Engineer: The target is the bacterial tautomerase PptA: MPHVDIKCFPRELTDEQKTALAADITEVLIRHLNSKESAVSVALTQVEPDAWQAVWDSEIAPQMAQLIKQPGYSM

The starting binder is a nanobody of 119 residues: QVQLQESGGGLVQAGGSLRLSCAASGSTSRFDYTGWYRQAPGKLRELVAAIHGNGPTMYADSVKGRFTISRDNAKNTVYLQMNSLKAEDTAVYYCNAWLKIRGTWYEYWGQGTQVTVSS

Folding the sequences together gives this model.
């Protein structure tokens, strides 16, 4: 039952762009995690630039060693 | 019409310094985020440094300790002080800024300025 929560700066995305993004992520999870398509959920959360510090402090920095892909930046 | 105008790029020897400037025109407000990105030939554009409207800064690991981002609110200008330059810093440097106007976010990019570091 994979769930993906994408956090990014605000940007204008069409429904087609969102659908394509979700399809690509779903395909990656099917391939690597042996997930069924129906078991995957993908959320897209837009985060204001001034609020990114909270994402860093709560979700990135505390688990840096456990991330399977680490950021090339620090705050 | 908001526009970002980059300056300060050029050719410099390894170990040298440059200061890049990003001046904003057409804005009546301080940006909520201003950042420097760079792109070398054949590579993806990457974050170098950024400064948020409320003060916090970001640095790419590859430049931390060598580069300093700062802001002069009176001039509506963001600077990138680049010290101890390396050949690997050779790239086009782009200014990026975000501004929220009446609940809507707007993103702006400059045209880029070339930085070339020779050995």

Which part of the target are we looking at?

Analyst: The site takes in target P49, D50, W52 and Q53 in helices, and F9, P10, E12, E48 and P71 through M75 in loops. Numbering runs sequentially along each chain, with no antibody scheme. Every structure and binding effect here is a computer prediction, and none is measured. Each mutant is compared with the reference, the best design so far.

Engineer: Would Y33F in CDR1 and W105Y in CDR3 likely compromise the binder's hold on the target?

Analyst: The starting design has no reliable placement on the target, so its contacts are unknown. Yes, the pair likely compromises the hold. The mutant has no reliable placement either, leaving the decline unexplained.

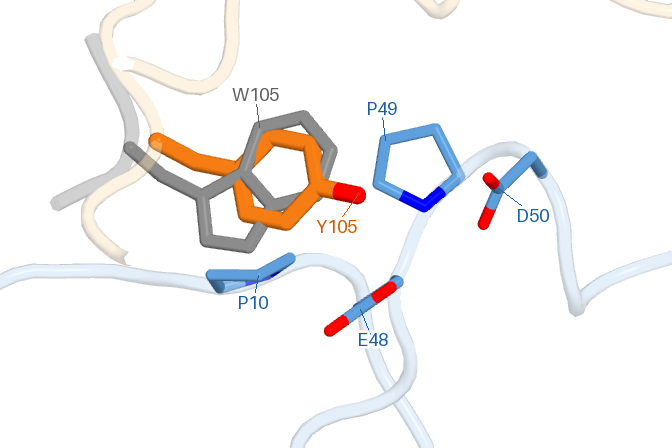
Binder edit W105Y near target P10, E48, P49 and D50, with the old side chain gray, the new one orange and target residues blue. In every panel, a dashed line is a polar contact in that particular model; the text counts only contacts that most of the models share.

Engineer: Do D32T in CDR1 and P56L in CDR2 undermine what the reference already does?

Analyst: Neither old residue has known partners. Yes, the pair is predicted to undermine it. The binder's position stays uncertain, and neither edit can be singled out.

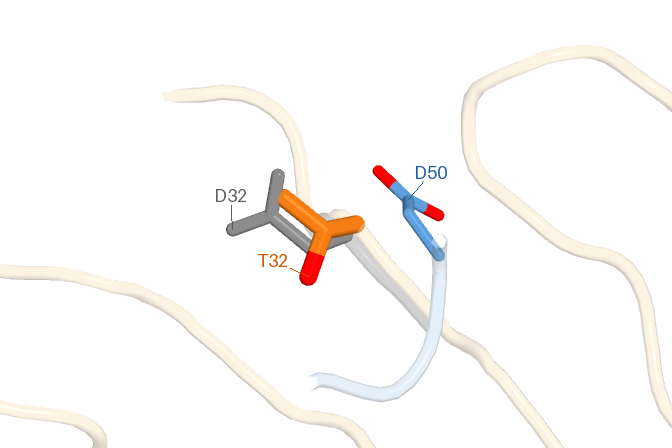
Binder edit D32T beside target D50.

Engineer: How does D32I, with G53Q in CDR2, alter the way the binder recognises the target?

Analyst: Again the old contacts are unknown. Predicted recognition worsens, with no dependable structure to say why.

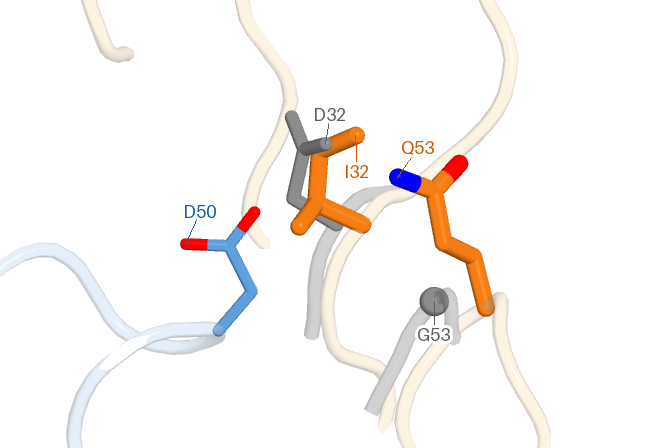
Binder edits D32I and G53Q near target D50.

Engineer: What outcome would you anticipate from D32Q alone?

Analyst: Binder D32 has no assigned partner, and I expect essentially no change. Removing this charge does not settle the binder into place, so the starting design remains the reference.

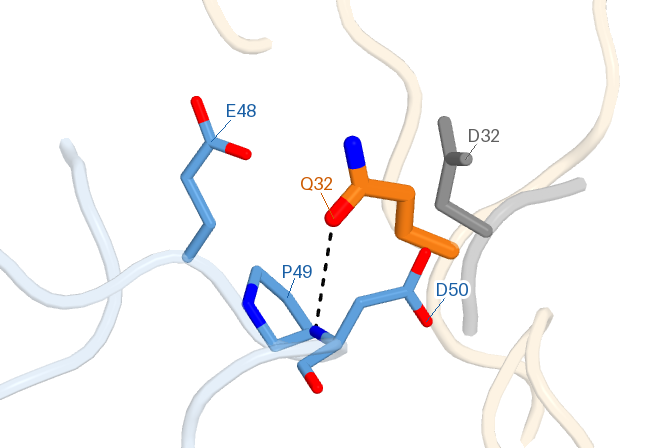
Binder edit D32Q with target E48, P49 and D50.

Engineer: Explain briefly how W98L in CDR3 changes binding.

Analyst: What binder W98 touches is unknown. The edit boosts predicted binding. The binder now takes a credible position, with L98 resting against target F9. A compact, nonpolar leucine may fit beside that phenyl ring more easily than a broad tryptophan does. W98L is carried forward into the new reference.

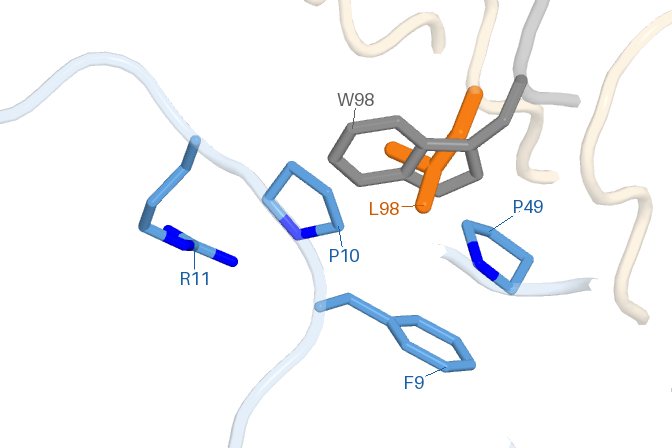
Binder edit W98L among target F9, P10, R11 and P49.

Engineer: Would G53Y with L98P likely compromise the hold?

Analyst: In the reference, the backbone of binder G53 hydrogen-bonds to target D50, and L98 lies against target F9. Yes, likely severely. The binder can no longer be placed with confidence. Tyrosine adds bulk where there was no side chain, and proline restricts the backbone and removes its amide hydrogen, so either could distort its loop.

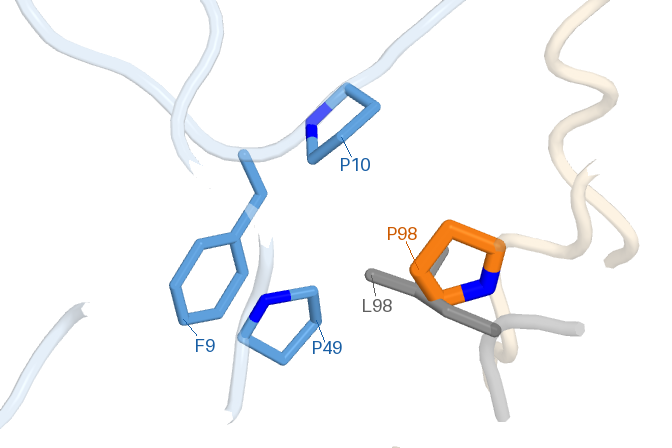
Binder edit L98P near target F9, P10 and P49.

Engineer: Do G53N and the CDR3 edit E107D undermine what the reference does well?

Analyst: Binder G53 has its backbone bond to target D50, while E107 only grazes target R11. Yes, the pair is predicted to undermine it, and the placement becomes uncertain. CDR2 may need glycine's backbone freedom, though the shorter acid at 107 could also contribute.

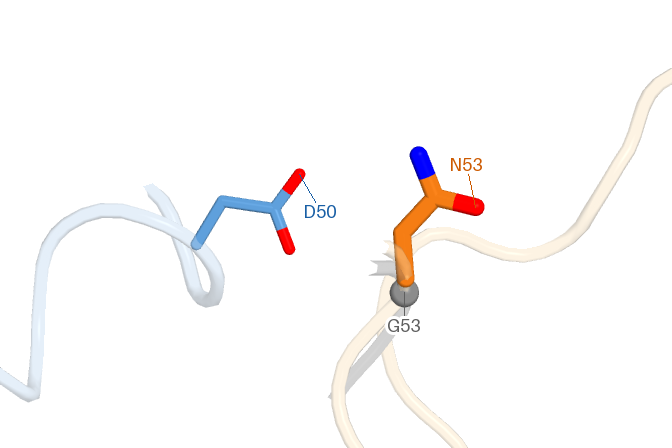
Binder edit G53N beside target D50.

Engineer: How does G53P with L98P alter recognition?

Analyst: The old residues supply the backbone bond to target D50 and the nonpolar contact with target F9. Modelled recognition worsens sharply, and no trustworthy arrangement remains. Prolines may force unsuitable shapes on both loops, but their effects cannot be separated. The reference still carries only W98L.

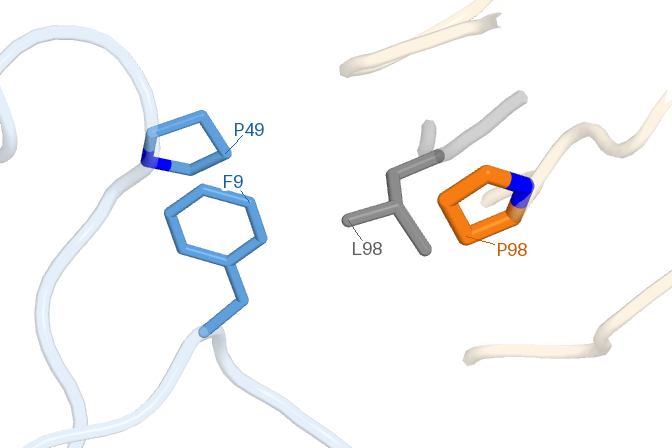
Binder edit L98P with target F9 and P49.

Engineer: What would you anticipate from H52G in CDR2 with T104R in CDR3?

Analyst: Binder H52 sits against target F9, P49 and M75 and hydrogen-bonds to the P49 backbone, while T104 touches target E12. I anticipate an improvement. G52 only brushes target D50, but R104 keeps the E12 contact and adds a salt bridge. Binder P56 also meets target D50, and the W105 backbone bonds to E12. Charge pairing or a freer CDR2 may outweigh the lost histidine contacts. Both edits join the reference.

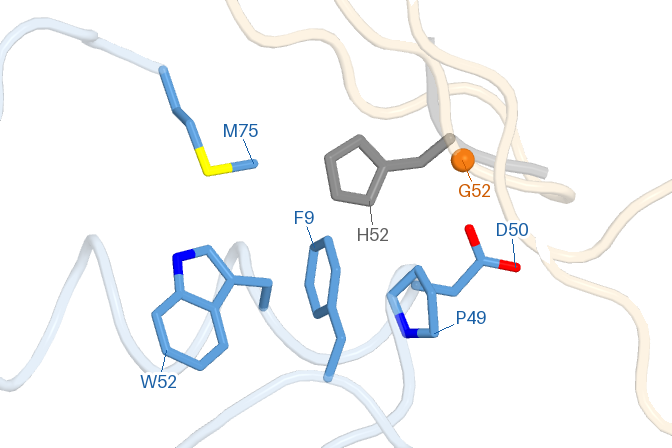
Binder edit H52G among target F9, P49, D50, W52 and M75.

Engineer: How does W105Y alone change binding?

Analyst: Binder W105 lies across target P10, E48 and P49, its backbone bonded to target E12. The edit erodes predicted binding. Tyrosine retains P10 and the backbone bond but loses E48 and P49. Tryptophan's larger ring system probably spans this patch better, so it stays.

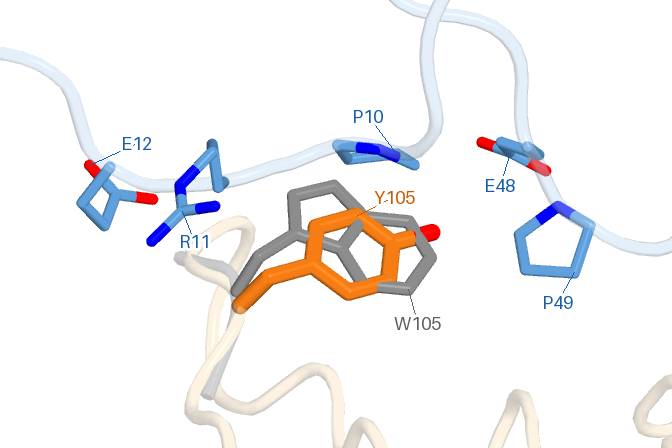
Binder edit W105Y with target P10, R11, E12, E48 and P49.

Engineer: Does L98E reduce how well the binder holds on?

Analyst: Binder L98 leans on target F9. Yes, the predicted hold is greatly reduced, and the binder loses its defined position. The likely cause is the cost of stripping water from a carboxylate to set it against a nonpolar ring, at a site that is already acidic.

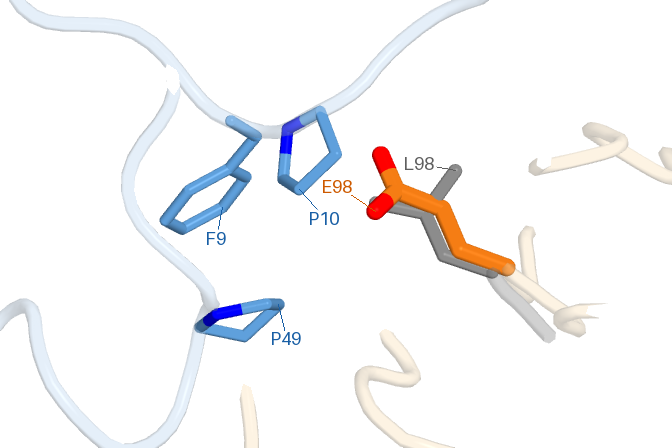
Binder edit L98E, laid onto the reference's pose, near target F9, P10 and P49.

Engineer: Would L98Y with R104Y likely compromise the hold?

Analyst: Binder L98 contacts target F9, and R104 forms a salt bridge with target E12. Yes, the hold likely weakens. The tyrosines still touch those partners, but the salt bridge disappears, as do the W105 backbone bond to target E12 and the P56 contact with target D50. Either the lost charge or renewed aromatic bulk at 98 could be responsible.

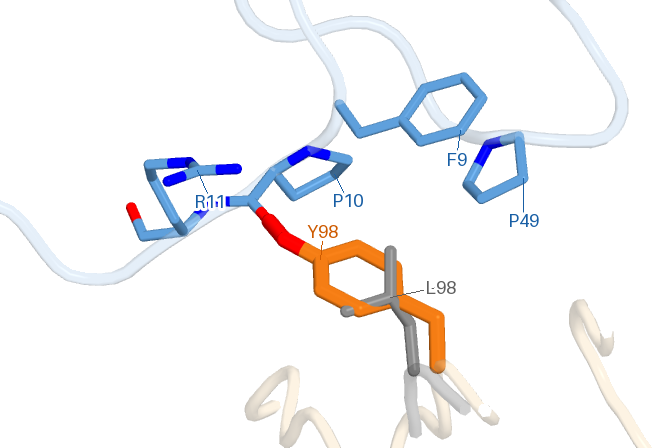
Binder edit L98Y among target F9, P10, R11 and P49.

Engineer: Do D32Q and G52L undermine what the reference does well?

Analyst: Binder D32 only skims target P49 and D50, and G52 skims D50. No, the pair is predicted to build on it. Q32 hydrogen-bonds to target E48 and rests on P49 and D50, while L52 meets P49. Binder R30 gains a salt bridge to target D50, and N54 bonds to the D50 backbone. In exchange, D50 loses an earlier bond from N54, the G53 backbone bond and the P56 contact.

A neutral amide probably suits this acidic patch better than aspartate, and leucine offers proline a nonpolar surface. D32Q alone makes little difference in the starting design, but that is another background, so neither edit gets sole credit. Both enter the reference.

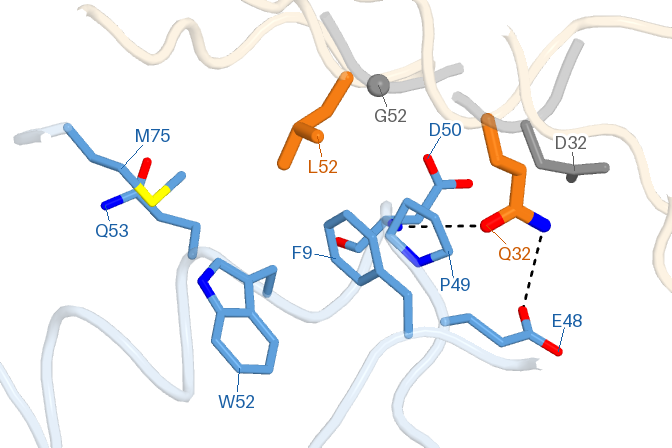
Binder edits D32Q and G52L with target F9, E48, P49, D50, W52, Q53 and M75.

Engineer: How does Y33H alter recognition?

Analyst: Binder Y33 nestles against target F9 and P49. Predicted recognition worsens. Histidine keeps both partners and binder L98 reaches P49, but Q32 slips off target D50. A smaller, more polar ring may cover this nonpolar patch less well.

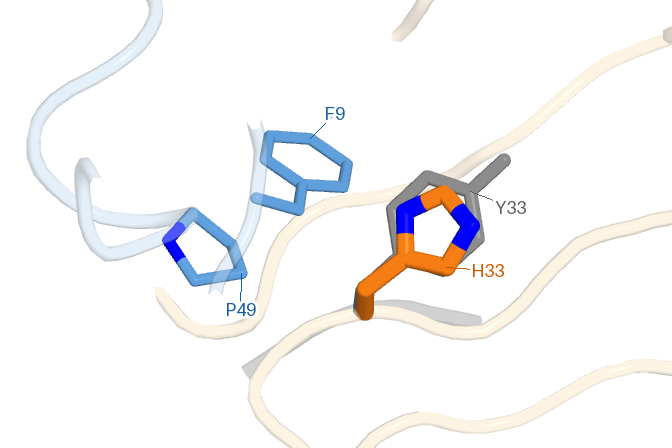
Binder edit Y33H beside target F9 and P49.

Engineer: What would you anticipate from G53P alone?

Analyst: Binder G53 now has only a glancing contact with target D50. I expect a decline. Proline presses against target P49 and D50, but binder Q32 loses its packing on both, and the R30 salt bridge goes. The rigid ring seems to displace interactions worth more than its own.

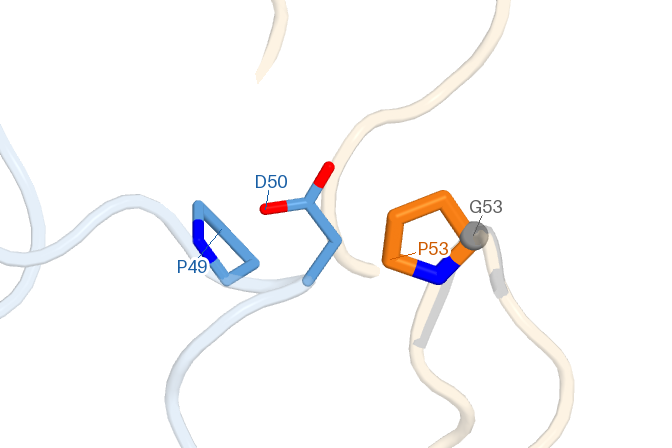
Binder edit G53P beside target P49 and D50.

Engineer: Explain briefly how M58F in CDR2 changes binding.

Analyst: Binder M58 fits among target W52, Y73 and M75. The edit erodes computed binding. Phenylalanine touches the same residues, so the contacts do not explain the loss. Flexible methionine may simply follow that surface better than a rigid ring.

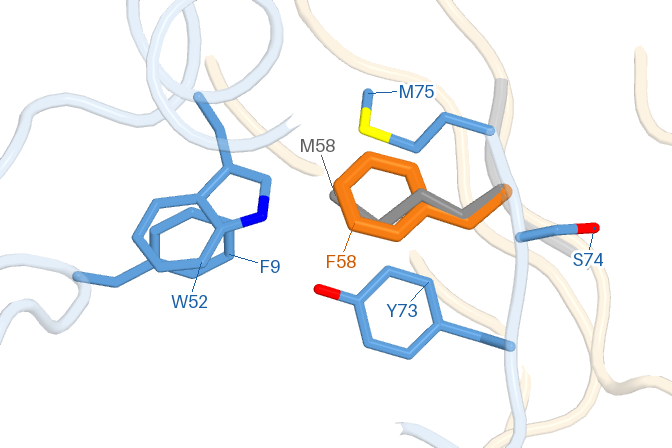
Binder edit M58F among target F9, W52, Y73, S74 and M75.

Engineer: Does T57W in CDR2, together with R104Y, reduce the hold?

Analyst: Binder T57 lightly touches target S74 and M75, and in this reference R104 only grazes target E12. Yes, the predicted hold is much reduced. W57 remains peripheral, while Y104 settles against E12. Binder L52 gains target F9, and D61 gains target Y73 and S74. However, target D50 loses the R30 salt bridge, the Q32 packing and the bond from N54 to its backbone. The binder may shift at D50's expense, though which edit drives that is unclear.

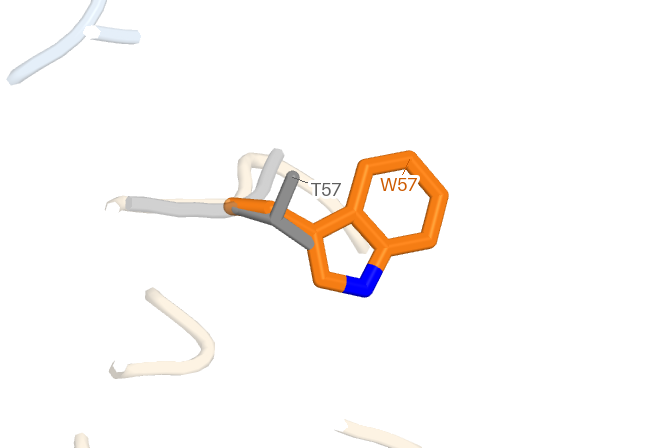
Binder edit T57W, with no target residue near enough to draw.

Engineer: Would P56S likely compromise the hold?

Analyst: Binder P56 now rests on target Q53. A loss is unlikely; the hold probably stays the same. Serine just brushes target Q53 and M75. The binder's G53 backbone regains its bond to target D50, perhaps offsetting the R30 salt bridge and Q32 packing lost there. The reference keeps P56.

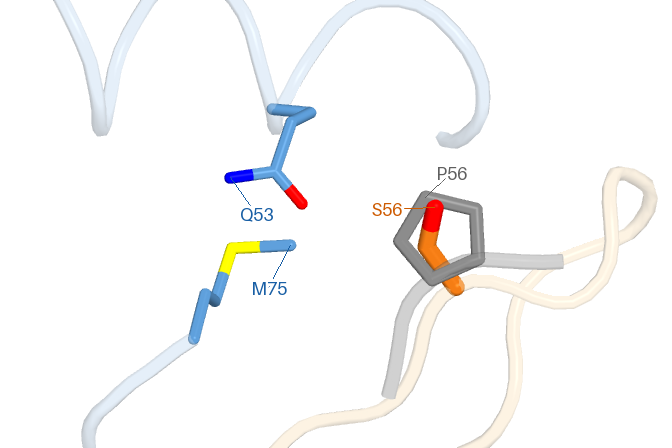
Binder edit P56S near target Q53 and M75.

Engineer: Do T28S in CDR1 and Y59Q in CDR2 undermine the reference?

Analyst: Binder T28 has no lasting target contact, and Y59 bonds to target S74 backbone to backbone. No, the mutant is predicted to keep pace. S28 stays unengaged and Q59 makes the same bond, which probably depends little on the side chain. Neither edit is adopted.

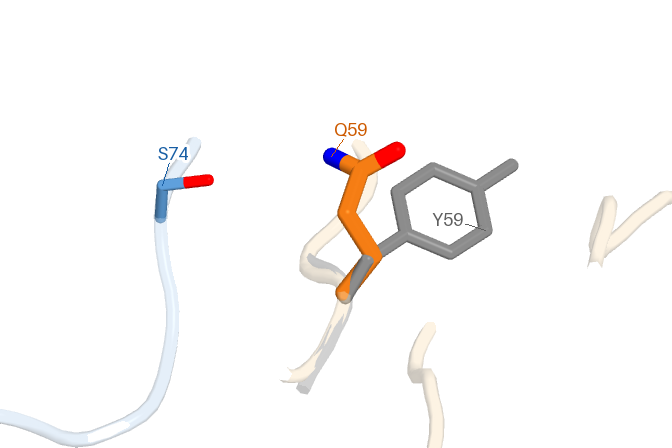
Binder edit Y59Q beside target S74.

Engineer: Which design comes out best overall?

Analyst: The one carrying D32Q, H52L (by way of glycine), W98L and T104R: QVQLQESGGGLVQAGGSLRLSCAASGSTSRFQYTGWYRQAPGKLRELVAAILGNGPTMYADSVKGRFTISRDNAKNTVYLQMNSLKAEDTAVYYCNALLKIRGRWYEYWGQGTQVTVSS

It is predicted to bind far better than the start, with moderate confidence in the modelled interface.

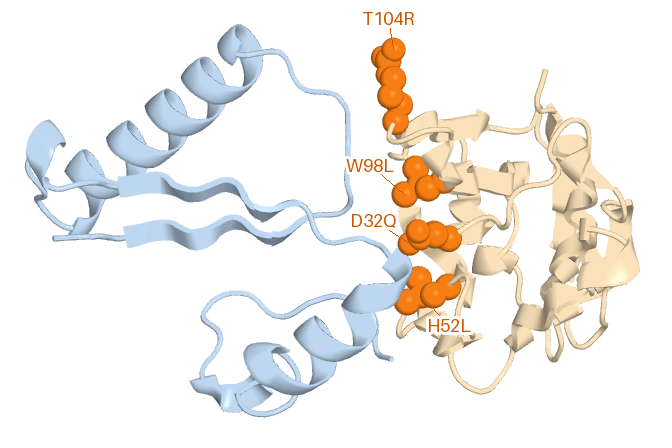
The whole final complex, with the target pale blue, the binder pale orange and side chains that differ from the start as orange spheres.

Engineer: What does this target want from a binder?

Analyst: The predictions favor nonpolar cover over target F9, P10 and P49: leucine at binder 98, tyrosine at 33 and tryptophan at 105, joined by leucine at 52. They also favor flexible methionine at 58 against target W52, Y73 and M75. Nearby, framework L47 touches target Y73 and K64 bonds to target S74, while the backbones of binder Y59 and D61 pair with target S74 and G72.

For the target's acids, they favor amides and positive charges. Binder Q32 and K100 engage target E48, and R30 and N54 engage target D50. Arginine at 104 is less certain, since it arrives with another edit and its salt bridge to target E12 does not persist.

The predictions argue against an acid at binder 98, histidine at 33, tyrosine at 105, phenylalanine at 58 and proline at 53, where no tested replacement improves on glycine. Proline at 98 also looks unfavorable, although it appears only in pairs, as do new contacts gained at the cost of the network around target D50.